# Side-chain preferences of an antibody Fv at a charged helix-and-loop site

A surface that mixes acidic, basic and nonpolar side chains requires a binder to pair charges of both signs while covering the hydrophobic groups between them. The site examined here, on a C_GCAxxG_C_C family protein from Faecalibaculum, posed this problem to a series of antibody Fv variants. All structures and outcomes below came from model predictions, and none from experiment.

Target sequence: MSLVEYGEKYYREGGYNCAESVLHAANEYYGLGLHEHDMRCMAGFGGGMFVGSVCGTLVGAQAALSAMIIEVKAHDQMEEIRPASQRLHRNFRNAYNAVECKDIKKDWHTKELKCWKTVEQACRVLEQTVNELELPQAA

Starting Fv: VH: EVQLVQSGAEVKKPGESLKISCKGSGYSGTYLYIGWVRQMPGKGLEWMGIILFRDSRARYSPSFQGQVTISADKSITTAYLQWSSLKASDTAMYYCARRTLAPTLDYWGQGTLVTVSS VL: DIVMTQTPLSSPVTLGQPASISCRSSQSLQQADGIADFSWLQQRPGQPPRLLIYDNSNRASGVPDRFSGSGAGTDFTLKISRVEAEDVGVYYCMQYLQKPYTFGGGTKVEIK

Structure prediction before any mutation:
Amino acid sequence: MSLVEYGEKYYREGGYNCAESVLHAANEYYGLGLHEHDMRCMAGFGGGMFVGSVCGTLVGAQAALSAMIIEVKAHDQMEEIRPASQRLHRNFRNAYNAVECKDIKKDWHTKELKCWKTVEQACRVLEQTVNELELPQAA
Amino acid sequence: EVQLVQSGAEVKKPGESLKISCKGSGYSGTYLYIGWVRQMPGKGLEWMGIILFRDSRARYSPSFQGQVTISADKSITTAYLQWSSLKASDTAMYYCARRTLAPTLDYWGQGTLVTVSS
Amino acid sequence: DIVMTQTPLSSPVTLGQPASISCRSSQSLQQADGIADFSWLQQRPGQPPRLLIYDNSNRASGVPDRFSGSGAGTDFTLKISRVEAEDVGVYYCMQYLQKPYTFGGGTKVEIK
Repeated sequence: MSLVEYGEKYYREGGYNCAESVLHAANEYYGLGLHEHDMRCMAGFGGGMFVGSVCGTLVGAQAALSAMIIEVKAHDQMEEIRPASQRLHRNFRNAYNAVECKDIKKDWHTKELKCWKTVEQACRVLEQTVNELELPQAA
Repeated sequence: EVQLVQSGAEVKKPGESLKISCKGSGYSGTYLYIGWVRQMPGKGLEWMGIILFRDSRARYSPSFQGQVTISADKSITTAYLQWSSLKASDTAMYYCARRTLAPTLDYWGQGTLVTVSS
Repeated sequence: DIVMTQTPLSSPVTLGQPASISCRSSQSLQQADGIADFSWLQQRPGQPPRLLIYDNSNRASGVPDRFSGSGAGTDFTLKISRVEAEDVGVYYCMQYLQKPYTFGGGTKVEIK
């Protein structure tokens, strides 16, 4: 299955929110080794933290990227995590022209699909970022 | 501080094989990428390809695919550039450089001069 | 391949005067938050290349503030506010948006 197909599984079939869906999809697709209880920390990032703040899909993608790169803590690997995170953010802004949930919904939310198109595109942005960085990929 | 130390200058004849090295030290991350750059005498810079030590995957510029081999030995943090049969046109300075996750080339080795002449 | 075109080929400059070097890419190098996949390198005579500017405008460690990078899209500029004798060398632009990574042809800065 593709990363986008896993995103559909979790968002449309599994009923997970946008942040949860992106992290769960990435965990399965890239083999991140996260357990279900580890990923529960994404629950509060849906709906832009339920106030229309930073898009939950960006938070989920960032969590996935952090899980790929960080061995112990960010300050040991600033030469890796900082530029990788900046690239993710740039690719996200290029794709959506915004980073906040309230602004993204204007173009990406529908009554029928809810935020599915946002989750789909965020999966593509994450995969683009991983490929551009040439990070090791699951088999 | 990141340092890249390359093997010494080489004088070779056409048809001979050659393997030059680039040993890295002083990095703090798990993702080390070493790229190779050619500079022909009096000319500019050409990106040849790159290798990630973690999985030993090499990727090449199309101009160099099949012309050279890039490899690594992660146990000694060393990347290699190798020719099976040198040509006079391979005469150049060869630099290794660390690629960041930014992903620019931030630290450069001192260069290895390869001279191929009959 | 993304073609990088530098101008001028040679830039003779009086000590203490500014220098400006241009680089044009054959396609946009993506610009978000003022960041582009673009670097400037300096190669002093007889030395390896040295990173000066990355992501278009960020100075590398140890690079003096007289060097600055600017530009957007396809057009980028390196400025040296006051040229010093140690600035003699060849300057290359480099794109890293897509493989193969490519360099400009170089601009030689020399003291006249």

The prefixes H: and L: mark the binder's heavy and light chains, and target residues carry no prefix. Numbering runs sequentially along each chain and follows no antibody scheme. Each candidate was built from and compared with the current lead, initially the starting Fv.

## CDR-L1 and the charged contacts

The first candidate carried L:Q31Y in CDR-L1, where the glutamine only grazed N94. Predicted affinity was lower. The complex could not be modelled reliably, so no contacts were available to explain the result.

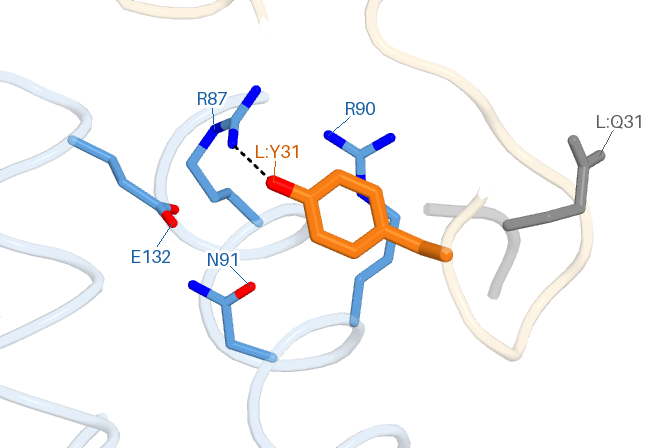
L:Q31Y is shown near R87, R90, N91 and E132, with the old side chain in gray, the new one in orange and target residues in blue. The close-ups each come from a single predicted structure, whose polar contacts are dashed; the description keeps to bonds found in a majority of the models.

In CDR-H3, H:R98Y replaced an arginine that formed a salt bridge with E79. The substitution was computed to be unfavorable and gave no dependable binding geometry. Loss of the charge pair was a plausible cause, since tyrosine is neutral.

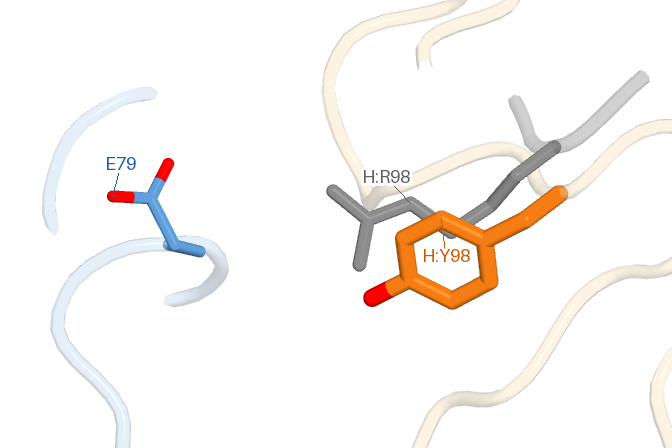
H:R98Y is shown with target residue E79.

L:D33G removed a CDR-L1 side chain that made marginal contact with R93. Predicted affinity was essentially unchanged, and the substitution was not kept. The glycine lay just within reach of N94. Elsewhere, H:T100 gained a hydrogen bond to the E79 backbone and H:L101 exchanged P83 for I69 and A84, while the H:A102 backbone lost its hydrogen bond to R87 and L:K99 its packing against E134. These shifts may have offset one another.

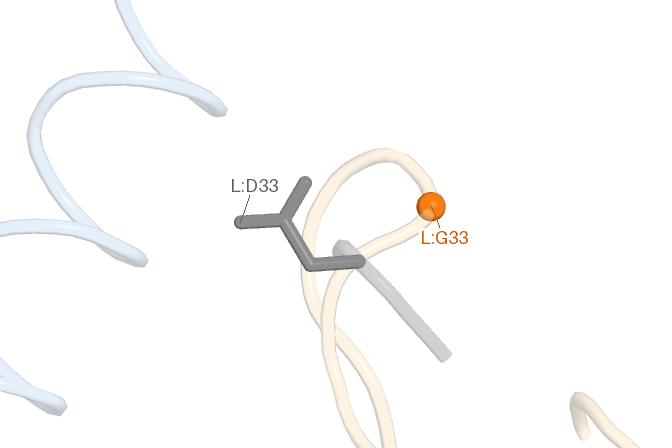
L:D33G is shown with the old binder laid onto the new pose and no target residue near enough to draw.

The next candidate combined H:Y33T in CDR-H1 with H:R99G in CDR-H3. The tyrosine had hydrogen-bonded to the backbone of L133 and E134, and the arginine had bonded to the L133 backbone and paired with the charge of E134. Together the substitutions were expected to reduce affinity, and the Fv's placement became uncertain. A weaker hold on this stretch of the target was the likely reason, although the two effects could not be separated.

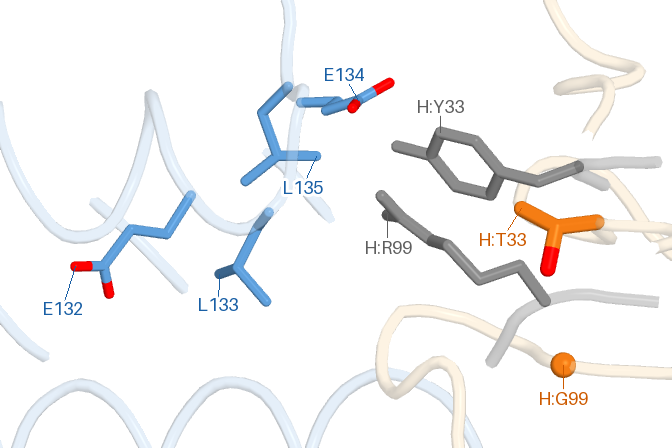
H:Y33T and H:R99G are shown beside E132, L133, E134 and L135.

H:R98N was paired with L:Y101N in CDR-L3, replacing the salt-bridge partner of E79 and a tyrosine that brushed E134. This candidate had lower predicted affinity and no well-defined pose. The result was consistent with a role for the positive charge of H:R98 in the starting Fv, but the light-chain substitution may also have contributed.

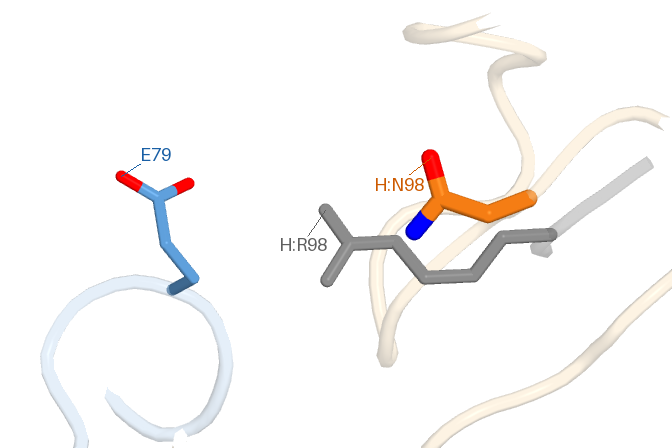
H:R98N is shown next to E79.

L:D37Q altered the CDR-L1 aspartate that formed salt bridges with both R87 and R90. The modelled interface deteriorated, and no trustworthy arrangement of the complex emerged. Glutamine is longer and uncharged, so it probably could not stand in for a carboxylate facing two arginines.

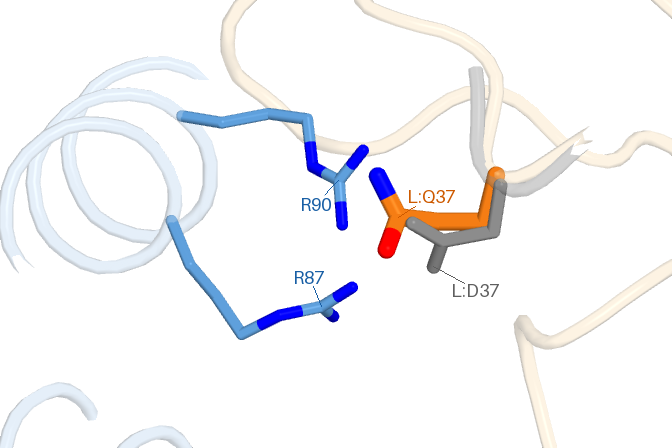
L:D37Q is shown with R87 and R90, the variant laid onto the earlier design's pose.

## CDR-H3 and the flanking CDR-H2 and CDR-L1 loops

H:P103L replaced a CDR-H3 proline that made only glancing contact with R87. Predicted affinity was much higher, and this candidate became the current lead. The leucine packed against R87 and L133. H:A102 took over the P83 contact from H:L101 and lost its backbone hydrogen bond to R87. The larger nonpolar side chain probably filled space between L133 and the aliphatic stem of R87, although release of proline's backbone constraint may also have helped.

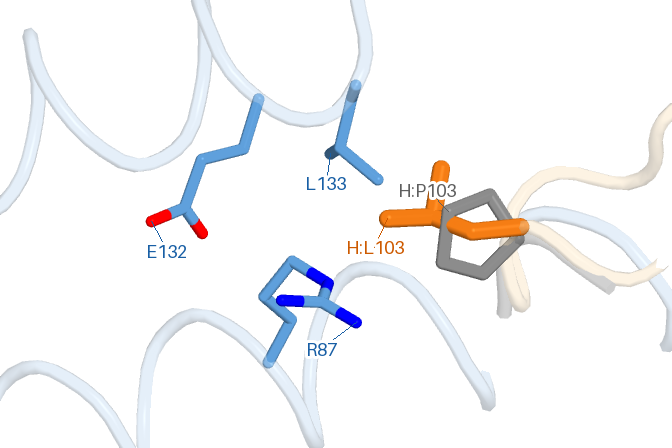
H:P103L is shown among R87, E132 and L133.

The following candidate combined H:R54K in CDR-H2 with L:Q31Y. In the current lead, H:R54 formed a salt bridge with E71, while L:Q31 rested against R90 and hydrogen-bonded to N94. The pair was computed to be favorable, and both were carried forward. H:K54 kept the salt bridge and added contact with P136, and L:Y31 hydrogen-bonded to R87 while lying against R90 and N94. In exchange, L:A32 lost its packing with R93 and N94, and L:D37 its salt bridge with R90. Because L:Q31Y alone had been unfavorable in the starting Fv, the gain could have come from the lysine, from a better setting for tyrosine after H:P103L, or from both.

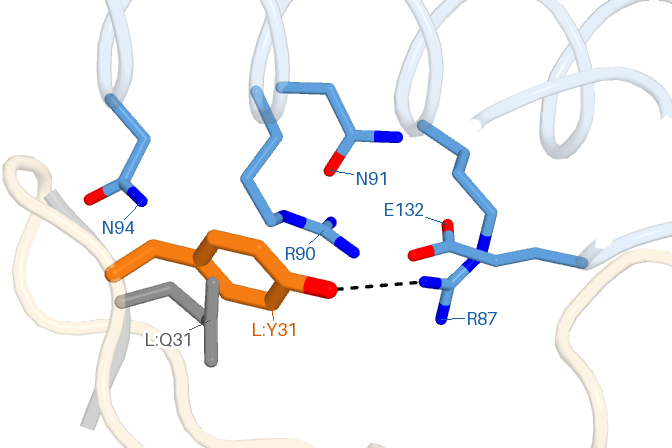
L:Q31Y is shown with R87, R90, N91, N94 and E132.

Also in CDR-H2, H:R59Y replaced an arginine that lay against E134 and hydrogen-bonded to its backbone. The modelled interface deteriorated sharply. The tyrosine found no persistent partner, and L:K99 lost a hydrogen bond to the N131 backbone. New contacts from H:R98 to E79 and from H:L101 to L135 did not compensate. A flexible, cationic side chain appeared better suited than a rigid ring to reaching this acidic loop residue.

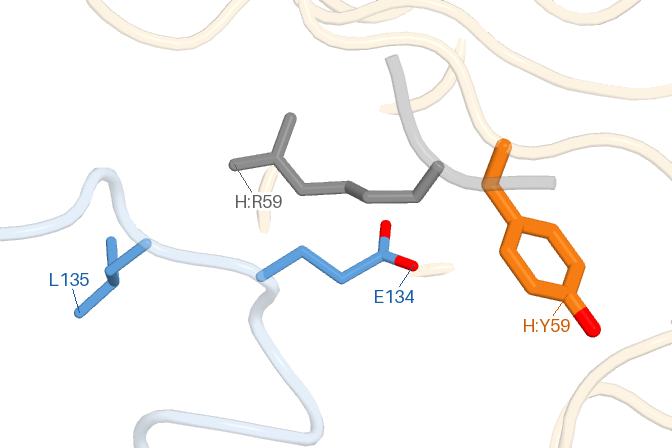
H:R59Y is shown near E134 and L135.

H:L101D put a carboxylate in place of the CDR-H3 leucine that contacted E80 and L133. It was expected to reduce affinity. The aspartate still touched both residues and added A84, and salt bridges returned at H:R98 and L:D37. However, H:D106 now sat near the like-charged E79, and hydrogen bonds were lost from H:Y27 to E80 and from H:T30 to Q77 and E80. Extra negative charge beside E80 probably disturbed this polar network.

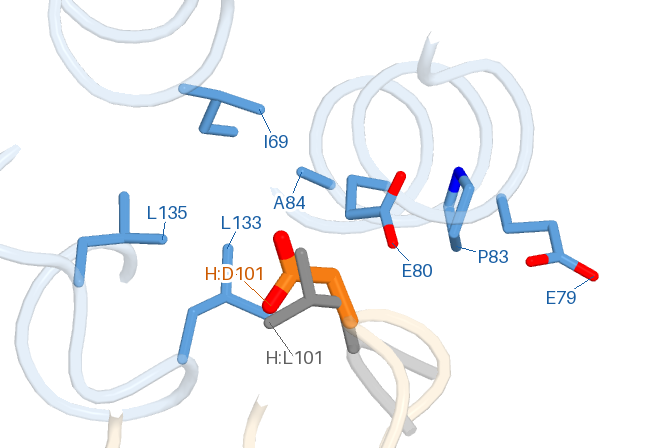
H:L101D is shown with surrounding residues that include E79, E80, A84 and L133.

H:L103D made the same exchange at the leucine seated against R87 and L133. Predicted affinity was far lower, and the Fv could not be placed with confidence. Although aspartate might in principle have paired with R87, the result suggested that nonpolar coverage mattered more here.

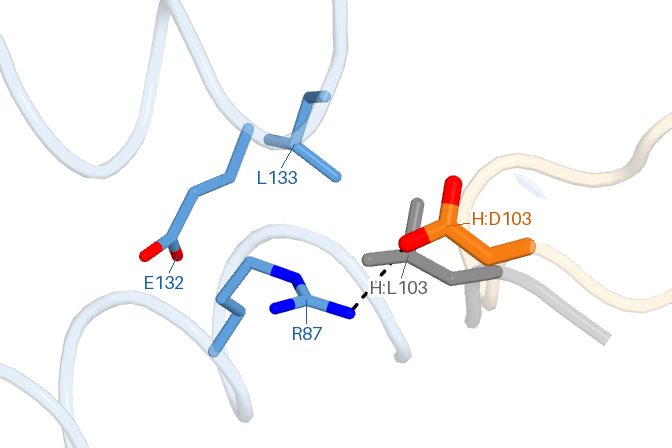
H:L103D is shown beside R87, E132 and L133.

## The CDR-H1 and CDR-H3 contact surface

H:Y31L replaced a CDR-H1 tyrosine that hydrogen-bonded to the M68 backbone and packed against I69, E80, L135 and P136, with its own backbone bonded to E80. The modelled interface improved, making this candidate the current lead. Leucine retained the contacts with I69, E80 and P136, including the backbone bond, but gave up M68 and L135. Nearby, H:L101 regained contact with P83. The contacts alone did not explain the gain, though a smaller side chain may have let the neighboring loops settle more comfortably.

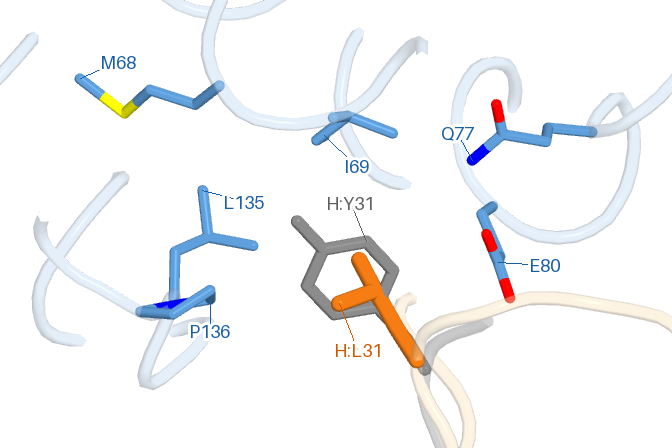
H:Y31L is shown with M68, I69, Q77, E80, L135 and P136.

Another candidate joined H:T30Q in CDR-H1 with H:R99N. The threonine had touched E71 and hydrogen-bonded to Q77 and E80, while the arginine had engaged the L133 backbone and the E134 carboxylate. The combination was computed to be strongly unfavorable and yielded no reliable pose. Both candidates lacking H:R99 thus fared poorly, which hinted that its reach and charge mattered, but neither isolated that residue.

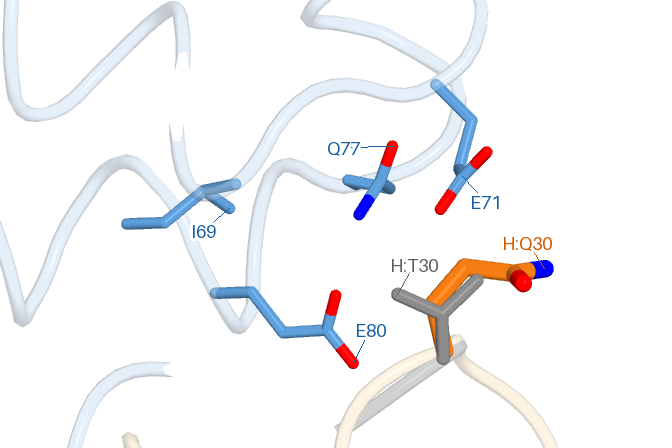
H:T30Q is shown near I69, E71, Q77 and E80.

H:L103H introduced an imidazole ring where leucine had covered R87 and L133. This was expected to reduce affinity greatly. Histidine only skimmed R87, E132 and L133. In CDR-L1, L:D33 gained contact with R90, but L:I35 lost it, and hydrogen bonds from L:Y31 to R87 and from the L:A32 backbone to N94 disappeared. The flat, polar ring apparently could not reproduce leucine's fit, in line with the results for proline and aspartate.

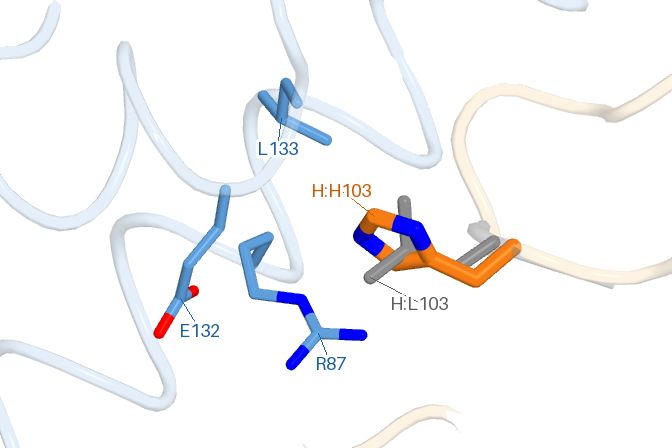
H:L103H is shown with R87, E132 and L133.

## The assembled interface

The best design was the lead obtained with H:Y31L, which also carried H:R54K, H:P103L and L:Q31Y. Its interface was modelled with confidence, and its predicted affinity was much higher than that of the starting Fv.

Final Fv: VH: EVQLVQSGAEVKKPGESLKISCKGSGYSGTLLYIGWVRQMPGKGLEWMGIILFKDSRARYSPSFQGQVTISADKSITTAYLQWSSLKASDTAMYYCARRTLALTLDYWGQGTLVTVSS VL: DIVMTQTPLSSPVTLGQPASISCRSSQSLQYADGIADFSWLQQRPGQPPRLLIYDNSNRASGVPDRFSGSGAGTDFTLKISRVEAEDVGVYYCMQYLQKPYTFGGGTKVEIK

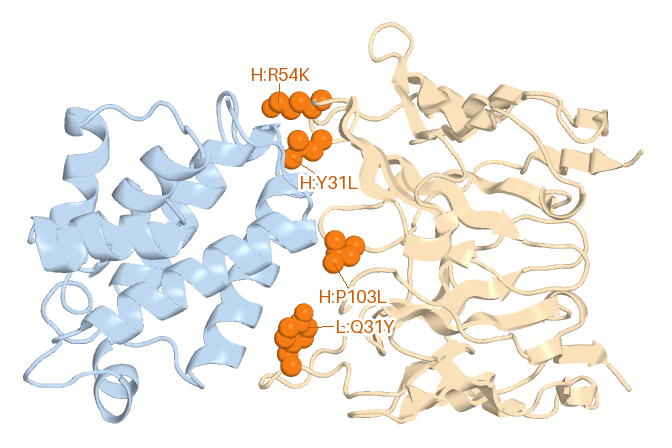
The whole final complex is shown with the target in pale blue, the binder in pale orange and the side chains that differ from the start as orange spheres.

The predictions favored aliphatic packing supported by complementary polar groups. The clearest preference was for H:L103 against R87 and L133. Leucine was also preferred to aspartate at H:101, beside E80 and P83, and to tyrosine at H:31, beside I69 and P136.

Among the polar contacts, single substitutions supported keeping H:R59 at E134 and the acidic L:D37 opposite R87 and R90. H:R98 was favored in the starting Fv, although its salt bridge with E79 was absent from the final model. Evidence for the hydrogen-bonding H:T30, H:Y33 and L:Y31, and for the cationic H:K54 and H:R99, came only from paired substitutions and was less certain. The predictions argued against acidic residues at H:101 and H:103, histidine at H:103, tyrosine at H:59, and removal of the charges that faced E134 and the R87–R90 pair.